The target here is a LuxR-family transcriptional regulator from Spirosoma, possibly a single domain of it. Proteins of this family typically bind DNA through a helix-turn-helix domain. Its sequence is:
Target: MQPDLSILSLQQKDIMRLLAKGLTDAAIATRLSLSVAVVLAHKQQMVDKLGLTDMAELTRISANVYL

The binder is a nanobody, a single antibody domain that usually makes contact through three loops, CDR1, CDR2 and CDR3. The starting sequence is:
Starting binder: DVQLVESGGGLVQAGGSLRVSCAASGRTFSIILMGWFRQAPGKEREFVAAIVGPKGNTYYADSVKGRFTISRDSAKNTVYLQMNSLKPEDTAVYYCAAIRLPSGSGSYSLIVEDYWGQGTQVTVSS

In silico complex, binder last:
Amino acid sequence: MQPDLSILSLQQKDIMRLLAKGLTDAAIATRLSLSVAVVLAHKQQMVDKLGLTDMAELTRISANVYL
Amino acid sequence: DVQLVESGGGLVQAGGSLRVSCAASGRTFSIILMGWFRQAPGKEREFVAAIVGPKGNTYYADSVKGRFTISRDSAKNTVYLQMNSLKPEDTAVYYCAAIRLPSGSGSYSLIVEDYWGQGTQVTVSS
């Protein structure tokens, strides 16, 4: 089942695209000029919004959507 | 409108253990992450550990994995960092951080608010 991405912010979609490319949280933080803590907070909110189990599932879904 | 107070820092010998804590007060709703950063003299502040979301998933910097454990007491709005097998390179000021990220749906902008404590000194002697 494809997730509903319309409930994500533009920043969250940017994070999702970078997760699909295999970037670590530290690399995403650097790329977007955010702290690692902010990246983790966004990832957790995406997990909650999309009804996922954990951040590993978020990474897998990101790859399915954008690759 | 969120205040963070760290405690528990001090001097400890290499190989020793120390536990630091961070109590949050004020408008603590919608805090999705609490965690720890540290800054050693002459270095940039670096991520140490975080506990995230209602499930309390934990994340650690590679340099501390297996030695440090973050935990949370939600009833007290307090997070703890148990630091074991301490090394001189762990010497730093440890800062508590909290991220508020209000729940929302759709494409509208989210307000991200970060809060920081004053820091607590941890010194590991060789």

Residues are numbered sequentially along each chain, so the binder numbers are not standard antibody numbers. Every structure and every binding outcome in these notes comes from a structure prediction model; none is a laboratory measurement.

In the modelled complex, the binder sits mainly against a helical surface of the target running from Val36 to Lys49. This surface mixes greasy residues (Val36, Ala37, Val38, Leu40, Ala41) with polar and charged ones (Gln44, Gln45, Asp48, Lys49). From CDR1, the binder's Ile32 lies against Ala41, Gln44 and Gln45, and its Leu33 against Ala37, Leu40 and Ala41. From CDR2, Val52 meets Gln44, Tyr59 covers Leu40 and Met55, and the Lys55 side chain hydrogen-bonds to the backbone of Thr53. CDR3 adds Ile99, Leu101, Leu110 and Val112, and framework residues Phe37 and Phe47 also touch the helix. The starting design is the first baseline, and each mutant is compared with the baseline of its moment.

The first mutant carries two CDR3 edits, Pro102 to Val and Tyr108 to Asn. This form of the binder is predicted to grip the target more tightly. Pro102 gives up a backbone hydrogen bond to Gln45, and Gly104 loses one to Lys49. In exchange, Asn108 hydrogen-bonds through its side chain to the backbone of Ser6, where Tyr108 only grazes Ser9, and Leu110 now reaches Gln12. A small polar side chain probably suits the exposed backbone at Ser6, but the edits arrive together, so neither earns the credit alone. Both are carried forward.

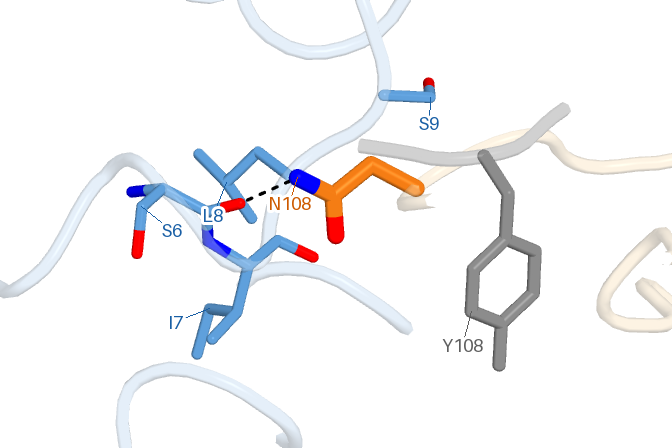
Tyr108 to Asn in close-up, with the old side chain in gray, the new one in orange and target residues Ser6, Ile7, Leu8 and Ser9 in blue. Each close-up shows one of several predicted models, with close polar atoms joined by dashes; a bond that most other predictions lack is treated as absent in the text.

The next mutant has one CDR1 edit, Leu33 to Ile. Predicted binding strength seems far lower than for the baseline. In the baseline, Leu33 nestles against Ala37. With Ile33 the model no longer settles on a placement it trusts, so there are no new contacts to interpret. Leucine and isoleucine are equally greasy and equal in size, so the likely issue is shape: isoleucine branches closer to the backbone. The baseline stands.

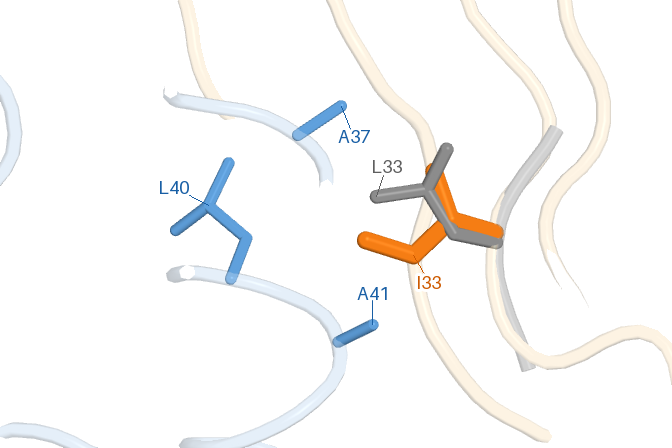
Leu33 to Ile in close-up, with target residues Ala37, Leu40 and Ala41.

Now two edits together: Leu33 to Tyr in CDR1 and Leu110 to Ala in CDR3. Against the baseline, the predicted binding advantage goes to the baseline, and it is large. Leu33 sits on Ala37, while Leu110 covers Ser9, Gln12 and Gln45; in the mutant, neither position has a reliable placement. Tyrosine is bulkier and more polar than leucine, and alanine is much smaller, so either edit could plausibly do harm. This mutant cannot separate them, and neither is kept.

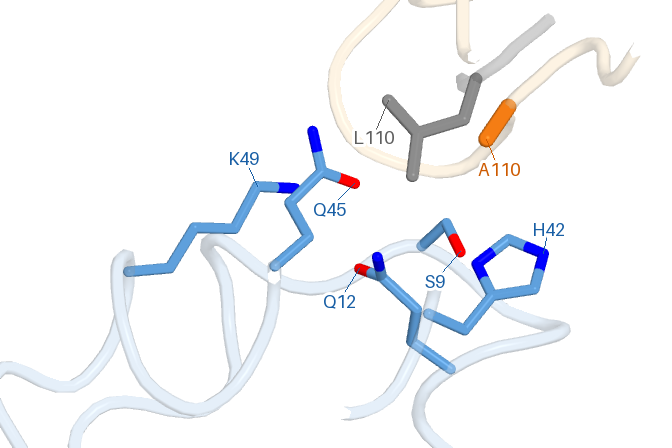
Leu110 to Ala in close-up, with target residues Ser9, Gln12, His42, Gln45 and Lys49.

Next comes Ile32 to Tyr, again in CDR1. Probably, this edit leaves the binder holding the target less tightly. That may surprise a reader who counts contacts: Tyr32 keeps Ala41, Gln44 and Gln45, and adds side-chain hydrogen bonds to Asp48 and to the backbone of Gln45. Asn57 and Tyr59 also gain hydrogen bonds to Gln44. Elsewhere, though, Lys55 loses its bond to Thr53, Leu101 leaves His42 and Leu110 leaves Ser9. Perhaps the larger side chain disturbs its neighbors, but the contacts do not settle the matter. Ile32 stays.

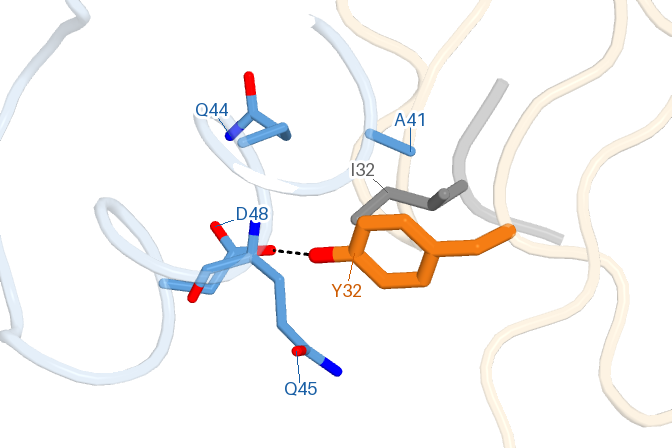
Ile32 to Tyr in close-up, with target residues Ala41, Gln44, Gln45 and Asp48.

Another pair follows, Leu33 to Ile with Gly53 to Arg in CDR2. This form is predicted to grip the target much less tightly. Leu33 rests on Ala37 and Gly53 only brushes Gln44; after the edits, the model offers no dependable position for either residue. Leu33 to Ile is already costly by itself, so this mutant says little about Arg53. The baseline is unchanged.

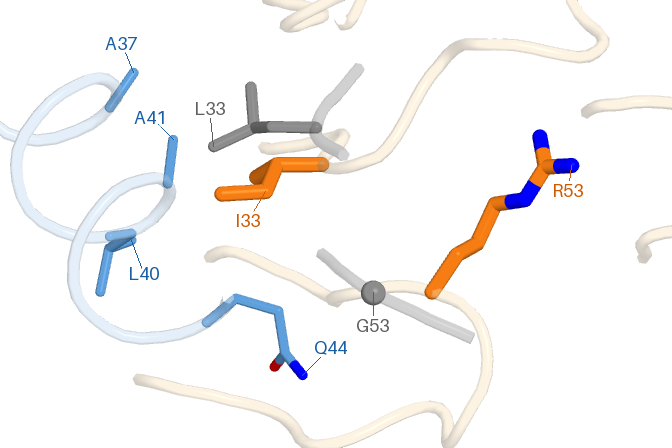
Leu33 to Ile and Gly53 to Arg in close-up, with target residues Ala37, Leu40, Ala41 and Gln44.

The next mutant combines Ala50 to Val in CDR2 with Asn108 to Met in CDR3. Its predicted binding strength seems far below the baseline's. Val50 grazes Leu40 much as Ala50 does. Met108 lies against Ser6 but gives up Asn108's hydrogen bond to the Ser6 backbone, which a greasy side chain cannot replace. That loss may contribute, though the larger residue at position 50 could matter too. Both edits are dropped.

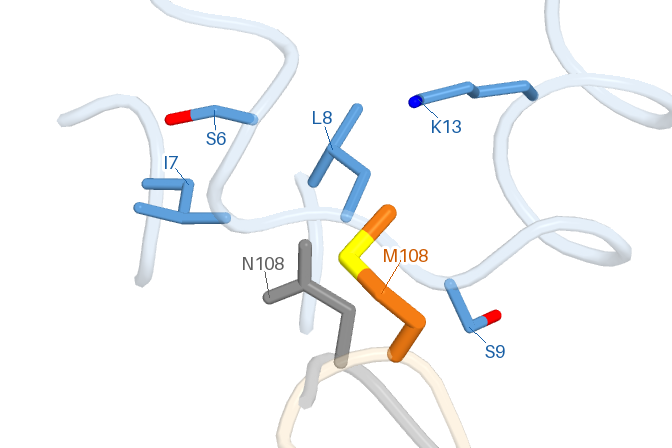
Asn108 to Met in close-up, with target residues Ser6, Ile7, Leu8, Ser9 and Lys13.

Asn108 to Ser tests the same CDR3 position alone. Against the baseline, predicted binding is about a tie. The side-chain hydrogen bond to the Ser6 backbone disappears, and a bond between the backbones of Ser108 and the target's Leu10 appears. One polar link probably makes up for the other. With no clear gain, the baseline keeps Asn108.

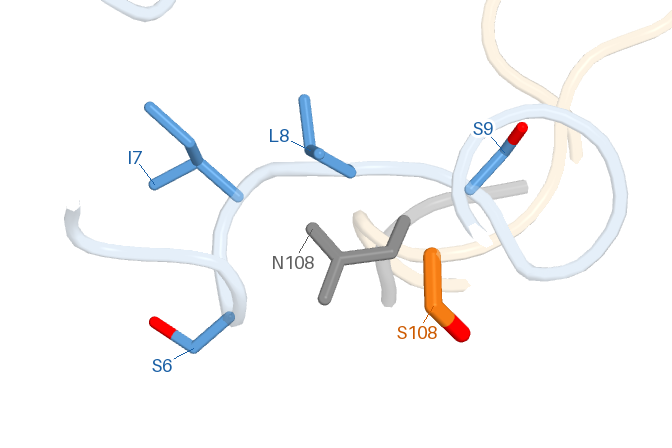
Asn108 to Ser in close-up, with target residues Ser6, Ile7, Leu8 and Ser9.

Next, Ile32 to Glu in CDR1 is paired with Lys55 to Arg in CDR2. Probably, these edits leave the binder holding the target less tightly. Glu32 keeps Ala41 but loses Gln44 and Gln45, and its negative charge lies close to that of Asp48, a likely source of repulsion. Arg55 lacks the hydrogen bond that Lys55 makes to Thr53, and Leu110 loses Gln12. The shares of the two edits remain unknown, and neither is kept.

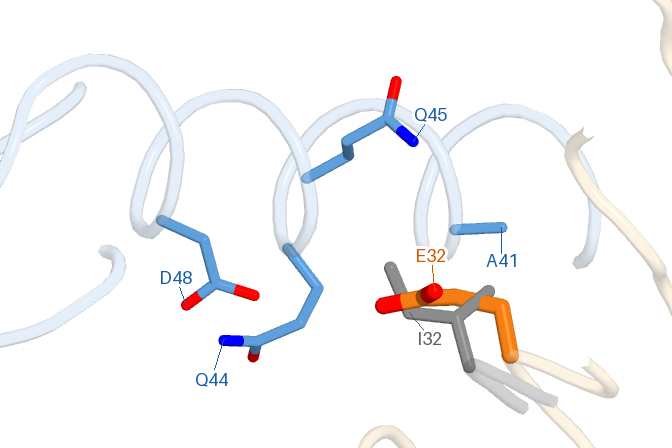
Ile32 to Glu in close-up, with target residues Ala41, Gln44, Gln45 and Asp48.

Leu110 to Ile is a single edit in CDR3. This form is predicted to grip the target more tightly. Leu110 touches Ser9, Gln12 and Gln45; Ile110 keeps Ser9 and picks up His42, but leaves the two glutamines. The contact list is no longer than before, so it does not explain the gain. The different branching may simply fit better here. Ile110 joins the baseline.

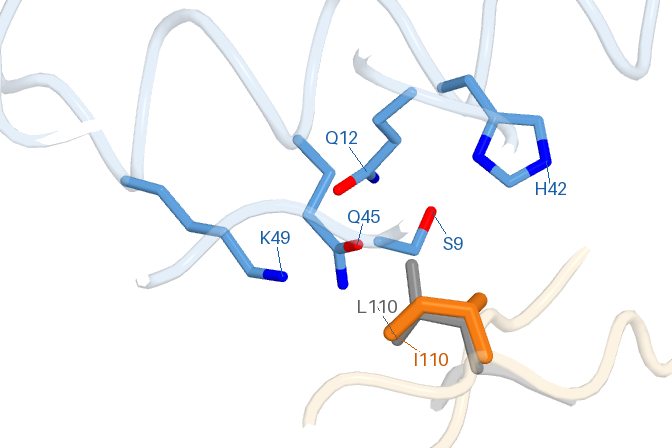
Leu110 to Ile in close-up, with target residues Ser9, Gln12, His42, Gln45 and Lys49.

Ile99 to Val trims another CDR3 residue. Predicted binding strength seems lower than the baseline's. Ile99 covers Ala37, Val38 and Ala41, while Val99 keeps the two alanines and loses Val38. Valine is one carbon smaller, which probably leaves less greasy surface in contact. Ile99 stays.

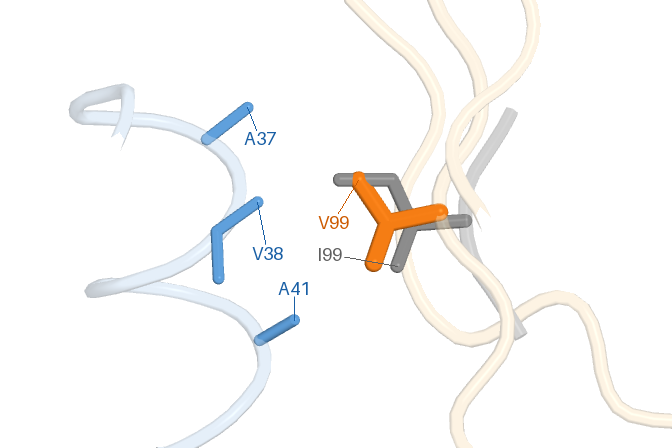
Ile99 to Val in close-up, with target residues Ala37, Val38 and Ala41.

Two edits come next, Asn57 to Ser in CDR2 and Asp114 to Ile in CDR3. Against the baseline, the predicted binding advantage goes to the mutant. Neither original residue has a steady contact with the target. Ser57 has none either, while Ile114 lightly touches Val38. Swapping a charge for a greasy side chain near Val38 may help, but the pair is not separated. Both edits enter the baseline.

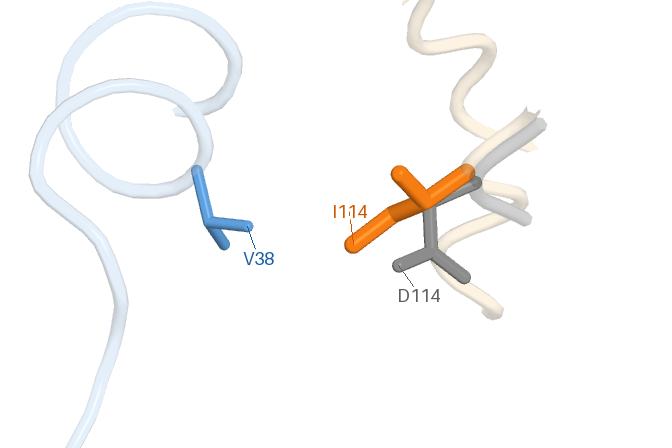
Asp114 to Ile in close-up, with target residue Val38.

The next mutant changes Tyr59 to Leu in CDR2 and Ile114 to Leu in CDR3. Probably, these edits leave the binder holding the target much less tightly. Tyr59 covers Leu40 and Met55, and Ile114 just reaches Val38; the mutant's pose is too uncertain to show what replaces them. Losing the broad aromatic ring is a plausible cost, but Leu114 cannot be ruled out. The baseline holds.

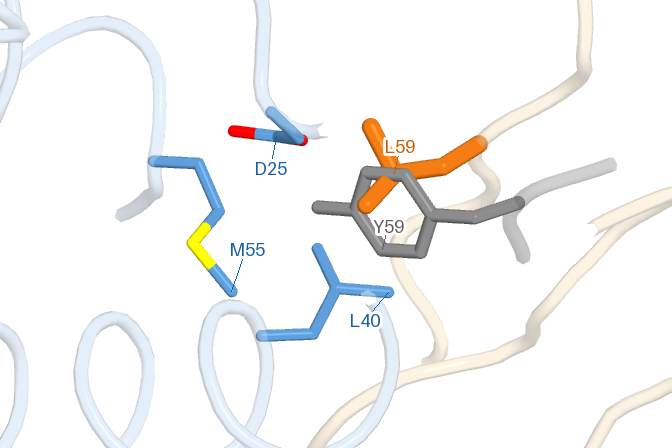
Tyr59 to Leu in close-up, with target residues Asp25, Leu40 and Met55.

Ile32 to Leu and Leu33 to Ile alter neighboring CDR1 residues. This form is predicted to grip the target far less tightly. Leu32 keeps Ala41 and Gln44 but loses Gln45. Ile33 keeps Leu40 and gains Ala41, but loses Ala37, and Ile99 comes away from Ala41. The result agrees with the earlier cost of Ile33 alone, so Leu32 cannot be judged from it. Neither edit is kept.

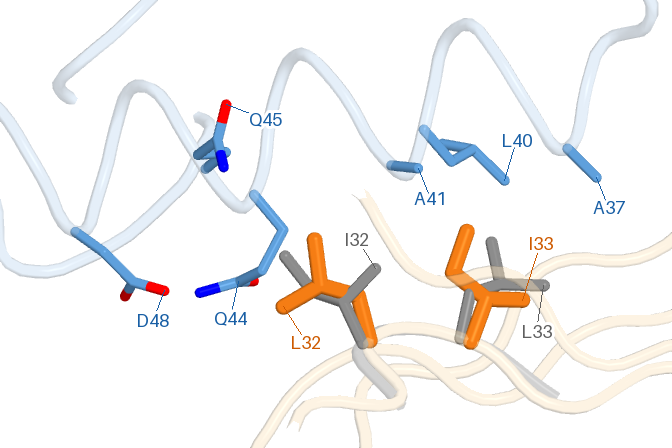
Ile32 to Leu and Leu33 to Ile in close-up, with target residues Ala37, Leu40, Ala41, Gln44, Gln45 and Asp48.

Leu101 to Ile returns to CDR3. Predicted binding strength seems lower than the baseline's. Leu101 touches Ala41, His42 and Gln45; Ile101 loses His42, though Ile110 gains Gln12. The change in branching probably costs some fit. Leu101 remains.

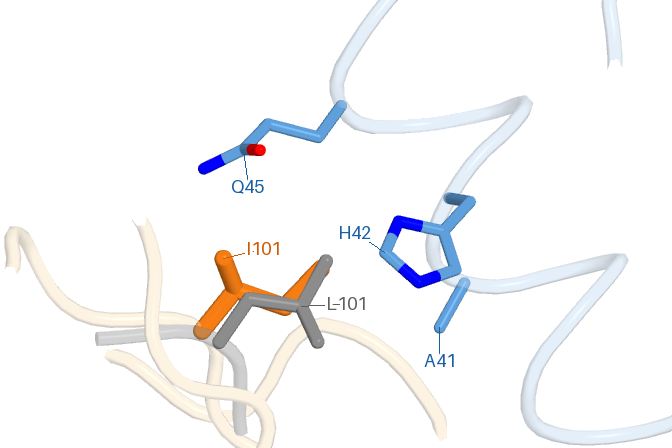
Leu101 to Ile in close-up, with target residues Ala41, His42 and Gln45.

Now Ala50 to His and Tyr59 to Phe, both in CDR2. Against the baseline, the predicted binding advantage goes to the baseline by a wide margin. Ala50 skims Leu40 and Tyr59 covers Leu40 and Met55, but no trustworthy arrangement emerges for the mutant. Phe59 keeps the ring and loses only the hydroxyl, whereas His50 adds considerable bulk, so crowding at position 50 is one possible cause. The baseline is unchanged.

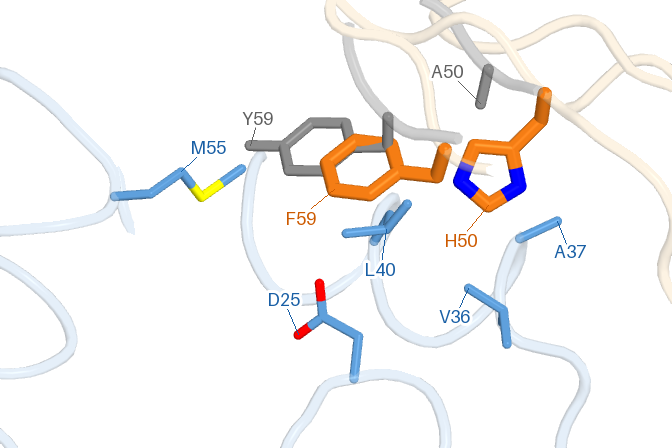
Tyr59 to Phe and Ala50 to His in close-up, with target residues Asp25, Val36, Ala37, Leu40 and Met55.

Val52 to Ser and Gly53 to His sit side by side in CDR2. Probably, they leave the binder holding the target much less tightly. Ser52 still touches Gln44, but His53 finds no lasting contact. Other residues shift too: Ile32 loses Gln45 and Leu33 trades Ala37 for Gln44, while Phe47 gains Leu40. Serine offers less greasy surface than valine, which may matter, but the two edits cannot be told apart. Both are set aside.

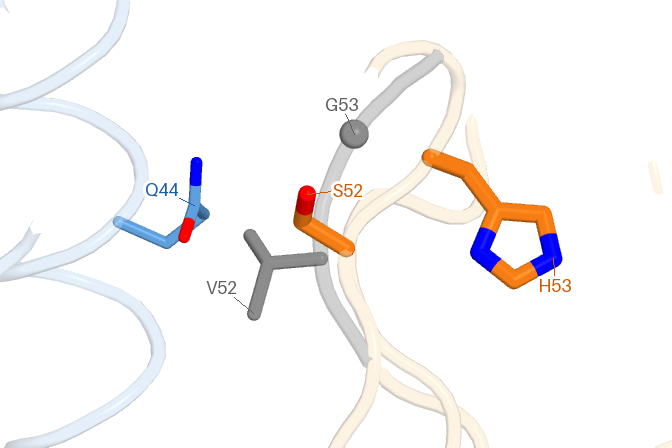
Val52 to Ser and Gly53 to His in close-up, with the old binder laid onto the new pose and target residue Gln44.

The last mutant is Ile32 to Gly in CDR1. This form is predicted to grip the target far less tightly. Ile32's contacts with Ala41, Gln44 and Gln45 all vanish, and Leu33's new touch on Ala41 does not make up for them. Glycine has no side chain to fill the space, which is the likely reason. Ile32 stays.

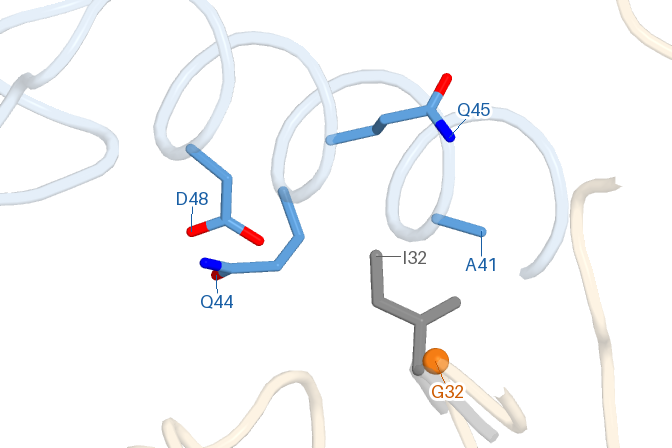
Ile32 to Gly in close-up, with target residues Ala41, Gln44, Gln45 and Asp48.

The best design is therefore the baseline with Asn57 to Ser, Pro102 to Val, Tyr108 to Asn, Leu110 to Ile and Asp114 to Ile. It is predicted to bind far more tightly than the starting design, with a confidently modelled interface.
Final binder: DVQLVESGGGLVQAGGSLRVSCAASGRTFSIILMGWFRQAPGKEREFVAAIVGPKGSTYYADSVKGRFTISRDSAKNTVYLQMNSLKPEDTAVYYCAAIRLVSGSGSNSIIVEIYWGQGTQVTVSS

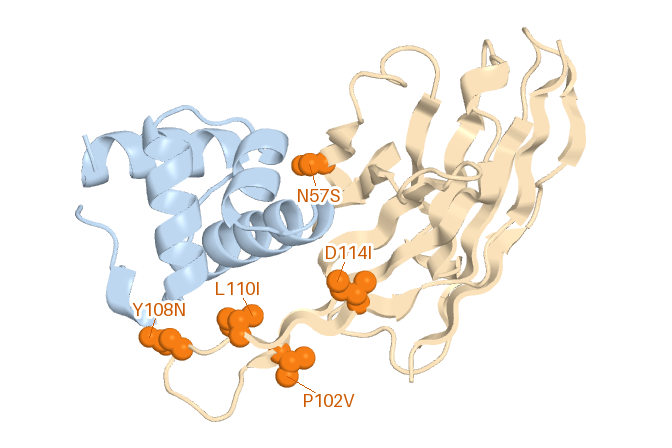
The whole final complex, with the target in pale blue, the binder in pale orange and the side chains that differ from the start as orange spheres.

What does this target want from a binder? The predictions favor a closely fitted greasy core against the helix around Ala37 to Gln45. Binder position 32 favors isoleucine: tyrosine and glycine each lose alone, and glutamate, near Asp48, loses in a pair. Position 33 favors leucine, since even isoleucine is costly alone. In CDR3, isoleucine at 99, leucine at 101 and isoleucine at 110 each beat a close relative in a single swap, so shape matters as well as greasiness.

Beside that core, position 108 favors a small polar residue near Ser6, with asparagine and serine about equal; methionine loses, but only alongside another edit. In CDR2, the safer choices are to keep tyrosine at 59, alanine at 50, valine at 52, glycine at 53 and lysine at 55, although every replacement there was tried in a pair. Isoleucine at 114 is promising on the same terms. Avoid emptying position 32, placing negative charge near Asp48, and assuming that more hydrogen bonds mean tighter predicted binding: Tyr32 gains several and still falls behind.